A tyrosine sits partway along one helix of this target, a macro domain-containing protein from bdelloid rotifers. With a flat ring to rest against and a hydroxyl for hydrogen bonds, it offers a binder two kinds of chemistry in one side chain. The binder here is a nanobody, numbered sequentially along its chain.

Target: MSAITIVRPNNISIQFKFNNSSLVVTMKQGDLSKEECDAIVNPTNNNMKPDGGLDNILHSVGGSFYSAQVMIMTKRFEEYSCPTGQSRIFLNDADNKTPFIINTVGPIYSAAECQKSALQLTSCYYTSLSLANLYGLASIAYSAISCGQHAYPTEQAAKIAFESVQKYAFNVSDIRFVLFDQHIYDTFVNEWCKLANEK

Starting nanobody: QVQLVQSGGGLVQAGGSLRLSCAASVRSSTLLRMGWYRQAPGKQRELVADIFWDGVPLYADSGKGRFTISRDNAKNTVYLQMNRLKPEDTAVYYCHAEDVGGGFTDAWGQGTQVTVSS

This is the structural model for those sequences.
């Protein structure tokens, strides 16, 4: 039996079941802001201020308490609030079905410093999963960190995600990638299918 | 494969200080984290301190407030300064590094004995 079982429950989702653990990773095409799980990961900039796109939507959905928590942290600890590659956890008072939002600061991709970009993106998964484990969370949902305006090459980002979730999930058993853009979704699925079959 | 070469350690009286060093065969800035674990006889290896690629330290409770981890990127070396040592700090200390650049591999140093006498 292979180490990873691939299941396709419908046309817009795929599951990767890691047979040596309780980990199931679901990739689906959709809107991360509507996901119902223990934590949603908001990819944001290093000052954690709303800057449009998904981040702006999550500030709207997360309500005034989430936004106030983020504002207090950035106002008091500006240079220490959240460096690139780090994560911070916040309560989501607007929705009891998704009690936490984890902000993570993904790298702006640099081909000249591609090793540093890879370390930073890996650290986003490590630190966000560490927070999820610390808080006893069973589920966590991601977008494709840094694959939008931060221009991380999607195939490389998908490989880092594949390796990181296996290594850092620990007690988190339900990891989701909710990917809005069709090209990003197809690339993640194709890359993970290749990597899973190599196992 | 990352090779880690440790130096420092030895015998010290309680209340004394030691500094451990660990030099990496690759640029330490390309590693996700480096740090120290320790293992006393009959016990499991336990984290003492880590330092992340961006300089953020992490300390276990056992040495918090007494131990300081730092890095010198020019020498590809991390240091653990241990102050106010206690007999319960007696253990073999292992340098550890995690590399994510070419794969997710861990590397371990050869170990160095720290003995704290009362």
């Amino acid at each position: 039996m292979s180490a990873i079982t691939i299941v396709r429950p419908n046309n817009i989702s795929i599951q990767f079941k890691f047979n040596n653990s309780s980990l199931v990773v679901t990739m689906k095409q959709g809107d991360l802001s509507k996901e119902e799980c223990d934590a949603i990961v908001n990819p944001t900039n290093n000052n954690m201020k709303p800057d449009g796109g998904l981040d702006n939507i999550l500030h709207s959905v997360g309500g005034s308490f989430y936004s106030a928590q983020v504002m207090i942290m950035t106002k008091r600890f500006e240079e220490y609030s959240c460096p690139t590659g780090q994560s911070r956890i916040f309560l989501n008072d607007a929705d009891n079905k998704t009690p936490f939002i984890i902000n993570t600061v993904g790298p702006i991709y640099s081909a000249a410093e591609c090793q540093k970009s890879a370390l930073q993106l890996t650290s986003c998964y490590y630190t966000s999963l560490s927070l999820a484990n610390l808080y006893g969370l069973a589920s966590i949902a991601y977008s494709a960190i840094s694959c939008g305006q931060h221009a991380y090459p999607t195939e490389q980002a998908a490989k880092i995600a594949f390796e990181s979730v296996q290594k850092y999930a620990f007690n988190v058993s339900d990891i989701r990638f909710v990917l809005f853009d069709q090209h990003i979704y197809d690339t993640f699925v194709n890359e993970w299918c290749k990597l899973a079959n190599e196992k | 494969q990352v090779q880690l070469v440790q130096s420092g350690g030895g015998l010290v009286q309680a209340g004394g200080s030691l500094r451990l060093s660990c030099a990496a065969s690759v640029r330490s800035s390309t590693l996700l984290r480096m740090g120290w674990y320790r293992q006393a006889p009959g016990k499991q290896r336990e984290l003492v301190a880590d330092i992340f690629w961006d300089g953020v330290p992490l300390y276990a409770d056992s040495g918090k407030g007494r131990f300081t981890i730092s890095r010198d990127n020019a020498k590809n070396t991390v240091y653990l300064q241990m102050n106010r040592l206690k007999p319960e700090d007696t253990a073999v200390y292992y340098c550890h590094a995690e590399d994510v650049g070419g794969g997710f591999t861990d590397a371990w140093g050869q170990g160095t004995q720290v003995t704290v006498s009362s």

All structures and outcomes come from computation, with no experiment behind them. Each mutant is made from the running best, initially the starting nanobody, which the model cannot place reliably on the target.

## Position 53

With W to F at position 53, the binder likely ranks below the running best. This CDR2 substitution shrinks an aromatic side chain and removes a hydrogen bond donor. Neither version docks convincingly, so contacts cannot explain the drop.

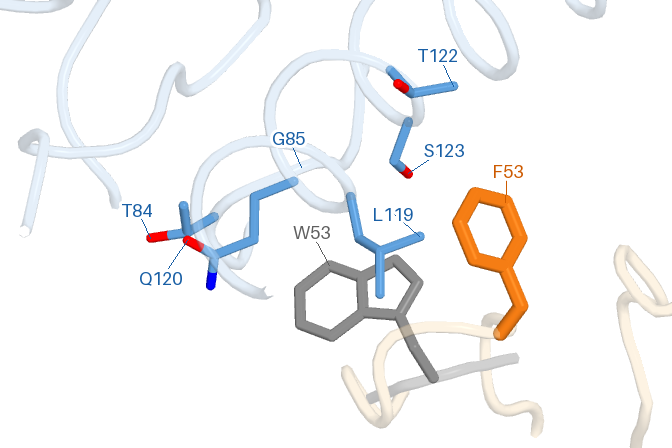
W to F at position 53 near target L119, Q120 and S123, with the old side chain gray, the new one orange and target residues blue. These views use one predicted model apiece and draw its polar contacts as dashes; the description keeps to bonds found in a majority of the models.

## Positions 32 and 98

The predicted consequence of L to M at position 32 and E to N at position 98 is weakened binding. CDR1 gets a more flexible hydrophobic side chain and CDR3 loses a negative charge. Placement stays uncertain, and neither substitution can be singled out.

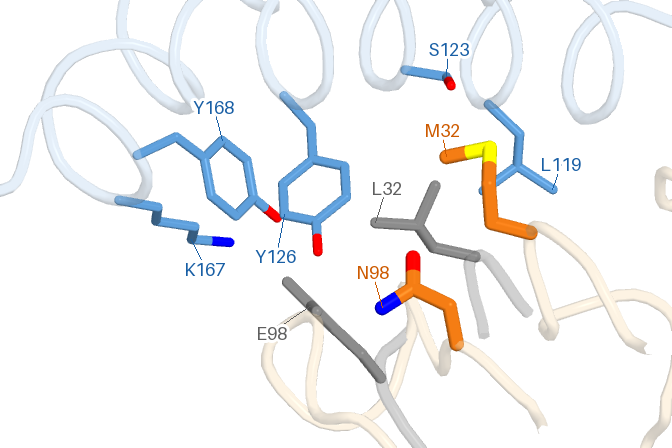
L to M at position 32 and E to N at position 98, near target L119, Y126, K167 and Y168.

## Position 100

According to the structural model, V to I at position 100 greatly increases binding. The nanobody now settles into a definite pose, with this CDR3 isoleucine against the target's A118, L119 and T122. Isoleucine keeps valine's branched shape and adds one carbon, which plausibly lets it fill this largely nonpolar patch of helix. The mutant becomes the running best.

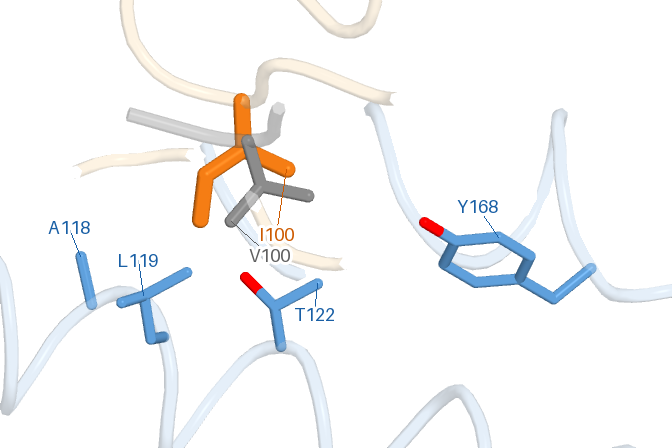
V to I at position 100, near target A118, L119 and T122.

## Position 32

With L to F at position 32, the binder likely ranks far below the running best. The CDR1 leucine rests on the target's L119 and T122, the same patch that binder I100 uses. With phenylalanine the pose becomes unreliable, perhaps because the ring lacks room among its present neighbors.

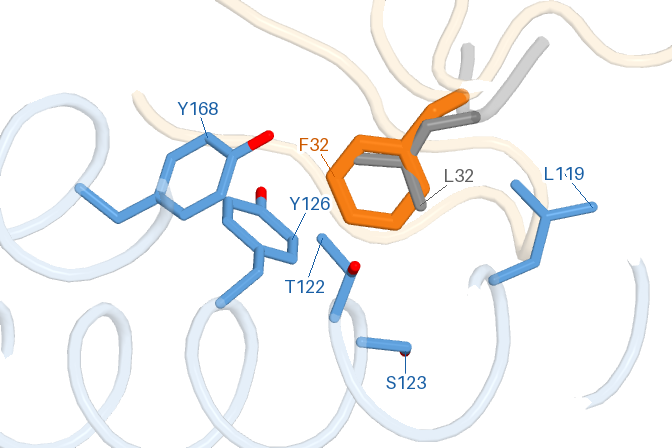
L to F at position 32, near target L119, T122, S123 and Y126.

## Positions 29 and 31

Making S to I at position 29 and L to R at position 31 sharply weakens predicted binding. In CDR1, S29 makes a backbone hydrogen bond to the target's Q115, while L31 only grazes target L119. The mutant adds bulk at one position and charge at the other, and either could account for its failure to dock clearly.

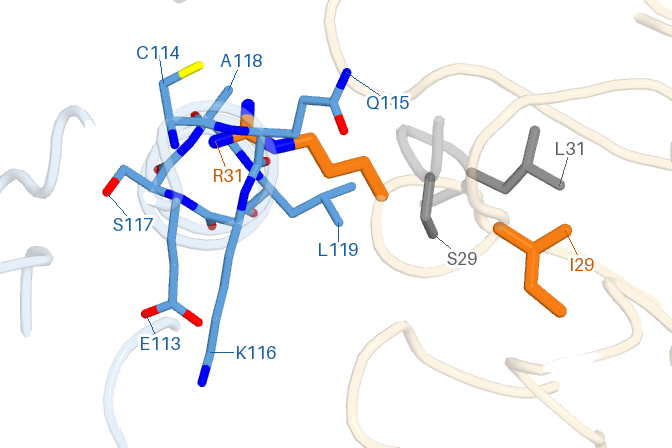
S to I at position 29 and L to R at position 31, laid onto the earlier pose near target Q115 and L119.

## Position 53 again

According to the structural model, W to F at position 53, now alongside I100, leaves binding about the same. Both rings lie against the target's L119 and Q120, suggesting that tryptophan's extra size and ring nitrogen add little in this pose. The running best keeps W53.

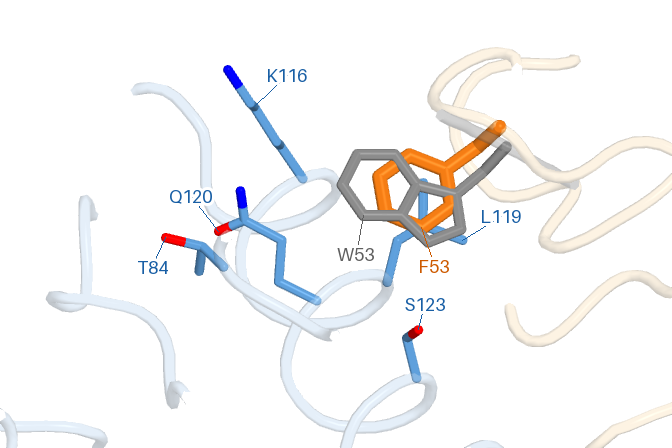
W to F at position 53, near target L119 and Q120.

## Positions 33 and 53

With R to F at position 33 and W to L at position 53, the binder likely ranks far below the running best. R33, in CDR1, leans on the target's Y126 and hydrogen bonds to it, a bond phenylalanine's side chain cannot make. Leucine also takes away the ring that covers target L119 and Q120. No dependable pose remains, and the two effects cannot be separated.

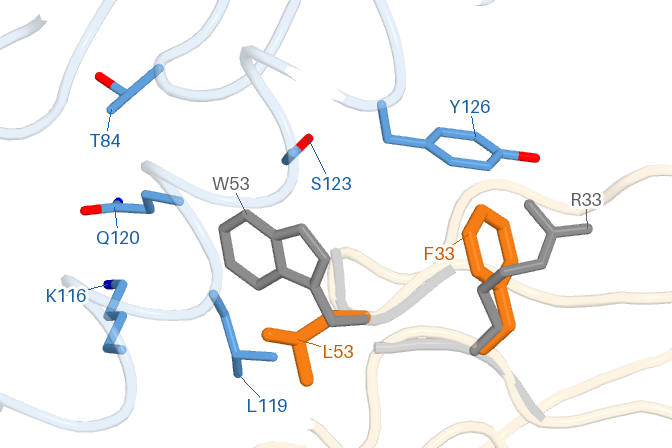
R to F at position 33 and W to L at position 53, laid onto the earlier pose near target L119, Q120 and Y126.

## Position 29

The expected consequence of S to V at position 29 is much weaker binding. The model can no longer place the nanobody, and this time one substitution is responsible. Serine's bond to target Q115 is a backbone one, so that contact alone does not explain the loss. A branched side chain, whether valine or the earlier isoleucine, may distort the loop.

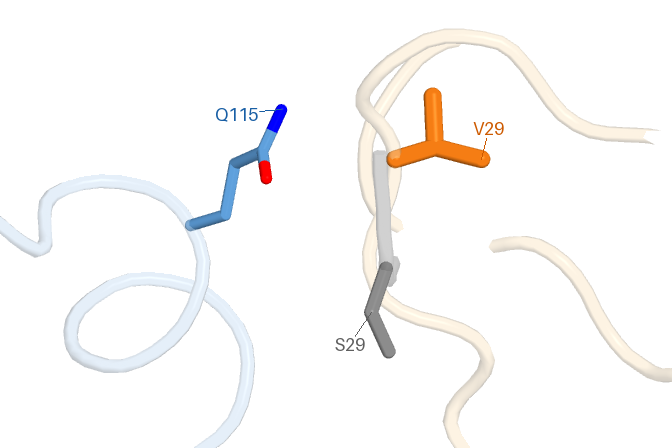
S to V at position 29, laid onto the earlier pose near target Q115.

## Positions 30 and 32

According to the structural model, T to Q at position 30 with L to Y at position 32 greatly decreases binding. Binder T30 sits against the target's Q115, and L32 against its L119 and T122. Both replacements are larger, and tyrosine brings a hydroxyl toward a greasy patch. Either might explain why the docking becomes uncertain.

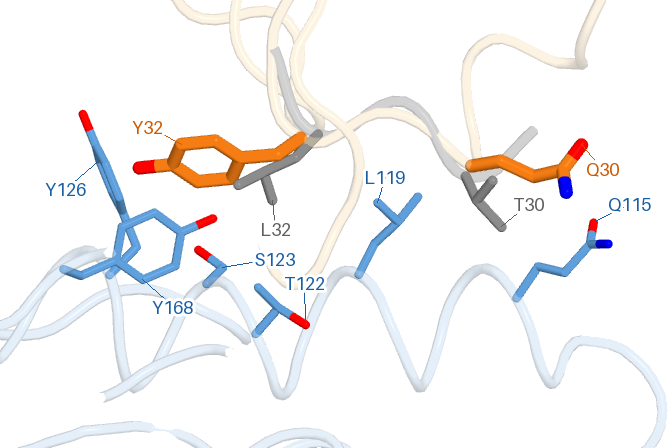
T to Q at position 30 and L to Y at position 32, laid onto the earlier pose near target Q115, L119 and T122.

## Positions 29 and 52

With S to G at position 29 and F to A at position 52, the binder likely ranks below the running best. It adopts a different pose, in which G29 has lost the bond to target Q115 and makes no consistent contact. In CDR2, F52 lies against the target's S123 and Y126, whereas A52 makes a backbone hydrogen bond to Y126. A looser loop and a smaller nonpolar surface could both contribute.

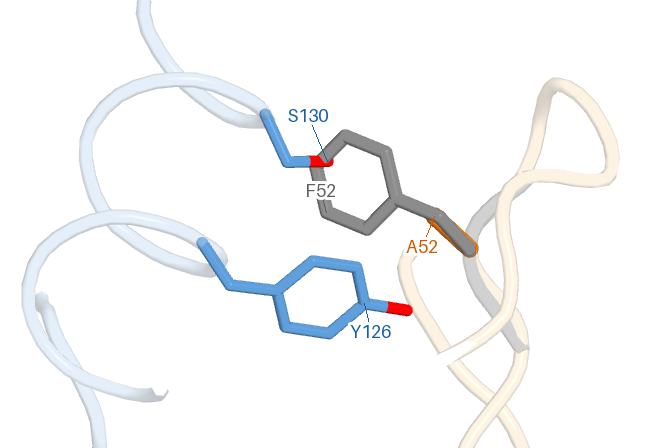
F to A at position 52, with the old binder laid onto the new pose near target Y126 and S130.

## Positions 32 and 98 again

The modelled consequence of L to R at position 32 and E to G at position 98 is severely weakened binding. Binder E98 nestles against the target's K167 and Y168, forming a salt bridge with the lysine and a hydrogen bond with the tyrosine. Glycine has no side chain to do this, while arginine puts a charge where leucine meets target L119. Either could cause the loss of a clear pose.

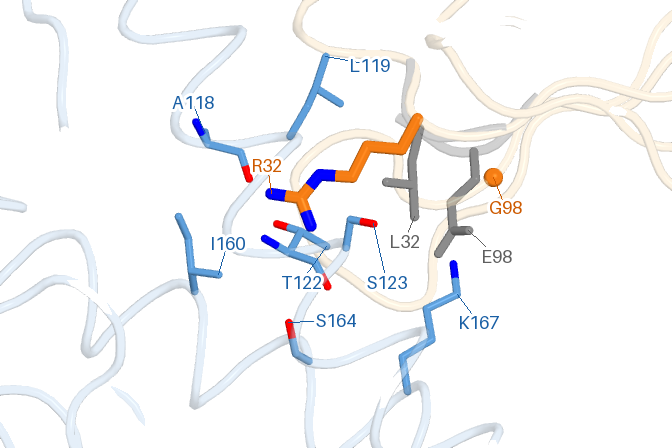
L to R at position 32 and E to G at position 98, laid onto the earlier pose near target L119, T122 and K167.

## Positions 30 and 32 again

According to the structural model, T to S at position 30 with L to A at position 32 strongly decreases binding. Both side chains shrink, leaving less to cover the target's Q115, L119 and T122. The nanobody finds no settled position, plausibly for lack of that packing, though the share of each substitution is unknown.

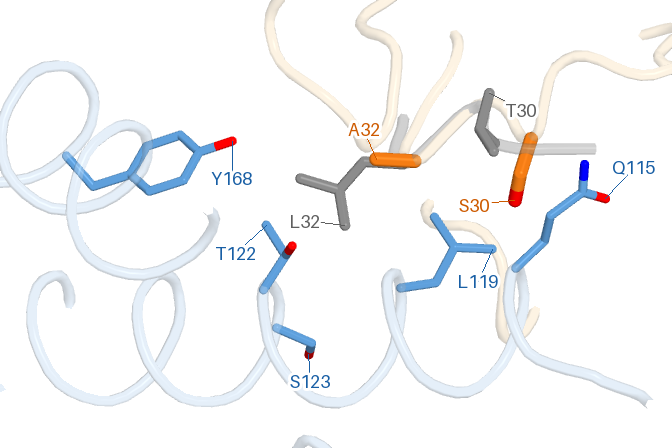
T to S at position 30 and L to A at position 32, laid onto the earlier pose near target Q115, L119 and T122.

## Positions 28 and 32

With S to T at position 28 and L to V at position 32, the binder likely ranks far below the running best, and its placement turns doubtful. S28, in CDR1, only brushes the target's Q115. Valine is hydrophobic but shorter than leucine and may fall short of target L119 and T122, although the threonine could also be at fault.

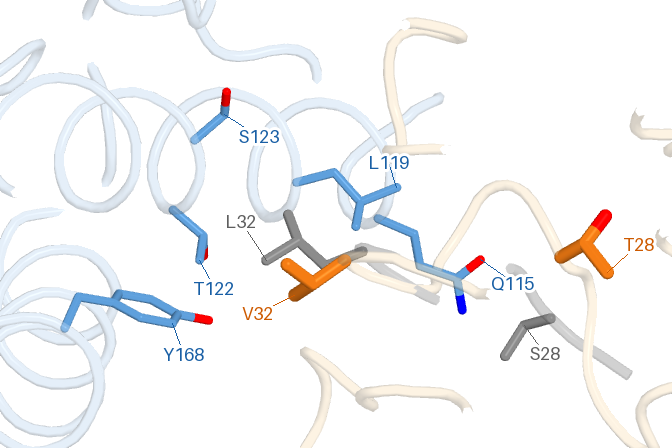
S to T at position 28 and L to V at position 32, laid onto the earlier pose near target Q115, L119 and T122.

## Positions 28 and 31

Making S to L at position 28 and L to I at position 31 greatly weakens predicted binding. The original residues scarcely reach the target's Q115 and L119, respectively, yet the mutant has no trustworthy pose. Such light contacts do not explain the result, and an effect on the shape of CDR1 is one possibility.

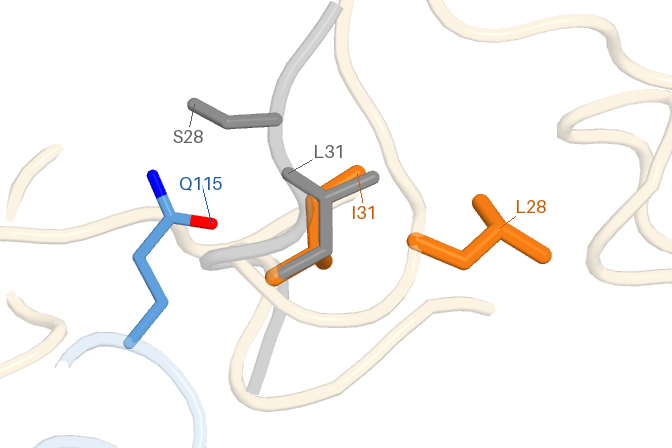
S to L at position 28 and L to I at position 31, laid onto the earlier pose near target Q115.

## Positions 100 and 104

According to the structural model, I to L at position 100 with F to T at position 104 greatly decreases binding. F104, in CDR3, spans two helices, touching the target's T122 on one and E163, S164, K167 and Y168 on the other. Threonine is probably too small to bridge them, and leucine changes the shape presented to target A118, L119 and T122. Either may be why the pose is lost.

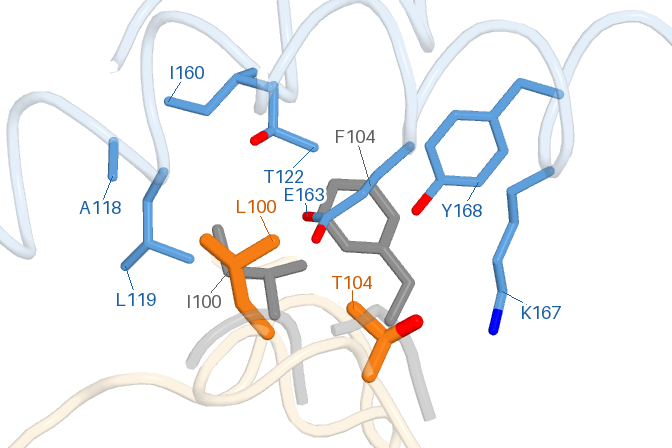
I to L at position 100 and F to T at position 104, near target A118, L119, T122, E163, K167 and Y168.

## Positions 32 and 52

With L to F at position 32 and F to L at position 52, the binder likely ranks above the running best. F32 keeps leucine's contacts with the target's L119 and T122 and extends to its S123, Y126 and Y168. L52 stays on target Y126 but gives up S123, and binder R33 loses its hydrogen bond to Y126.

The same substitution at position 32 fares very badly while F52 is present. The likely reason is that two rings compete for the space near target S123 and Y126, and the smaller L52 makes room. L52 is never tested alone, so its own contribution is unknown. Both substitutions join the running best.

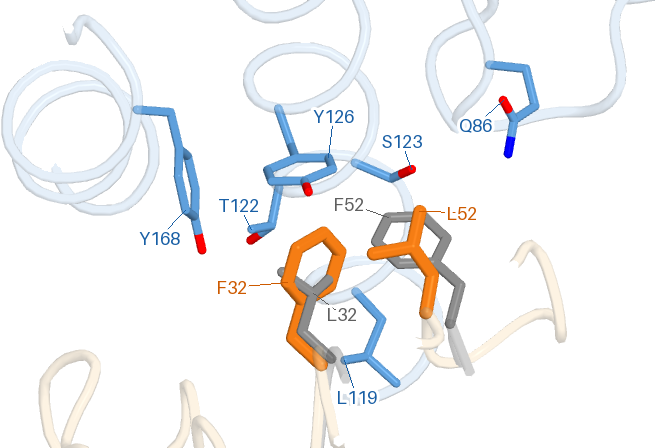
L to F at position 32 and F to L at position 52, near target L119, T122, S123, Y126 and Y168.

## Position 32 again

The predicted consequence of F to Y at position 32 is much weaker binding. One added hydroxyl is enough to leave the docking unresolved. The phenylalanine lies among the target's L119, T122, S123, Y126 and Y168, where there may be neither space nor a well-placed partner for a polar tip.

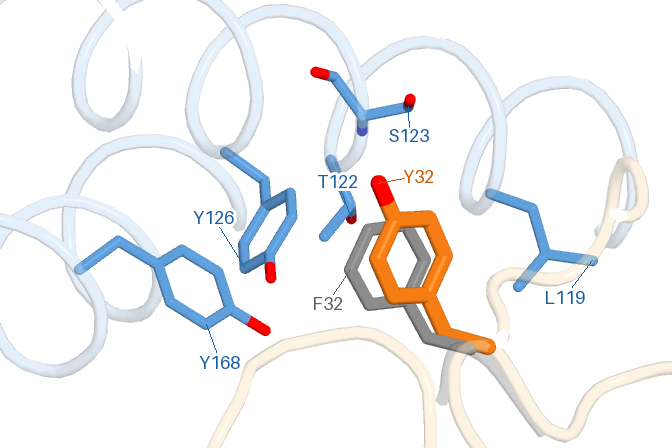
F to Y at position 32, laid onto the earlier pose near target L119, T122, S123, Y126 and Y168.

## The overall best

The best design carries L to F at position 32, F to L at position 52 and V to I at position 100. It is predicted to bind far better than the start, though confidence in its interface is only moderate.

Final nanobody: QVQLVQSGGGLVQAGGSLRLSCAASVRSSTLFRMGWYRQAPGKQRELVADILWDGVPLYADSGKGRFTISRDNAKNTVYLQMNRLKPEDTAVYYCHAEDIGGGFTDAWGQGTQVTVSS

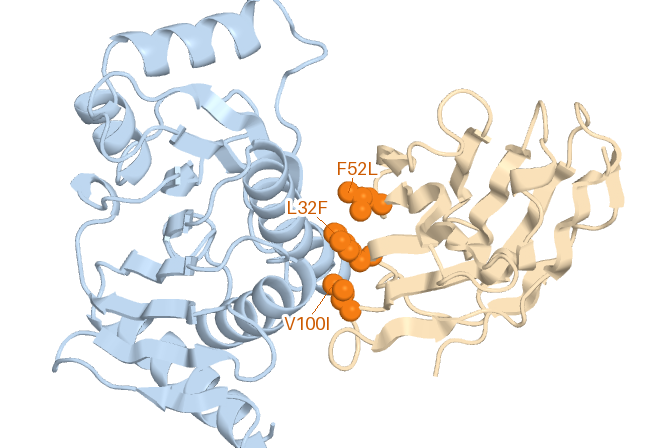
The final complex, with the target pale blue, the binder pale orange and side chains that differ from the start as orange spheres.

## What this target wants

The predictions favor closely fitted hydrophobic side chains along the target helix from A118 to Y126. Binder position 100 does better with isoleucine than valine, and position 32 does best with phenylalanine, provided position 52 makes way, as it appears to with leucine. At position 53, either tryptophan or phenylalanine covers target L119 and Q120, while binder F104 links target T122 to the neighboring helix.

Polar contacts surround this core. Binder E98 and D106 form salt bridges with target K167, and E98 also hydrogen bonds to target Y168. Binder D54 hydrogen bonds to target Q86, S29 and T30 meet target Q115, and R33 rests on target Y126. Most of these are never varied alone, so their individual worth is uncertain.

The clearest things to avoid, by these predictions, are valine at binder position 29, tyrosine at 32, and phenylalanine at both 32 and 52. Paired substitutions also argue, less directly, against reworking positions 28 to 31, putting a small or charged residue at 32, or giving up the acid at 98 or the ring at 104.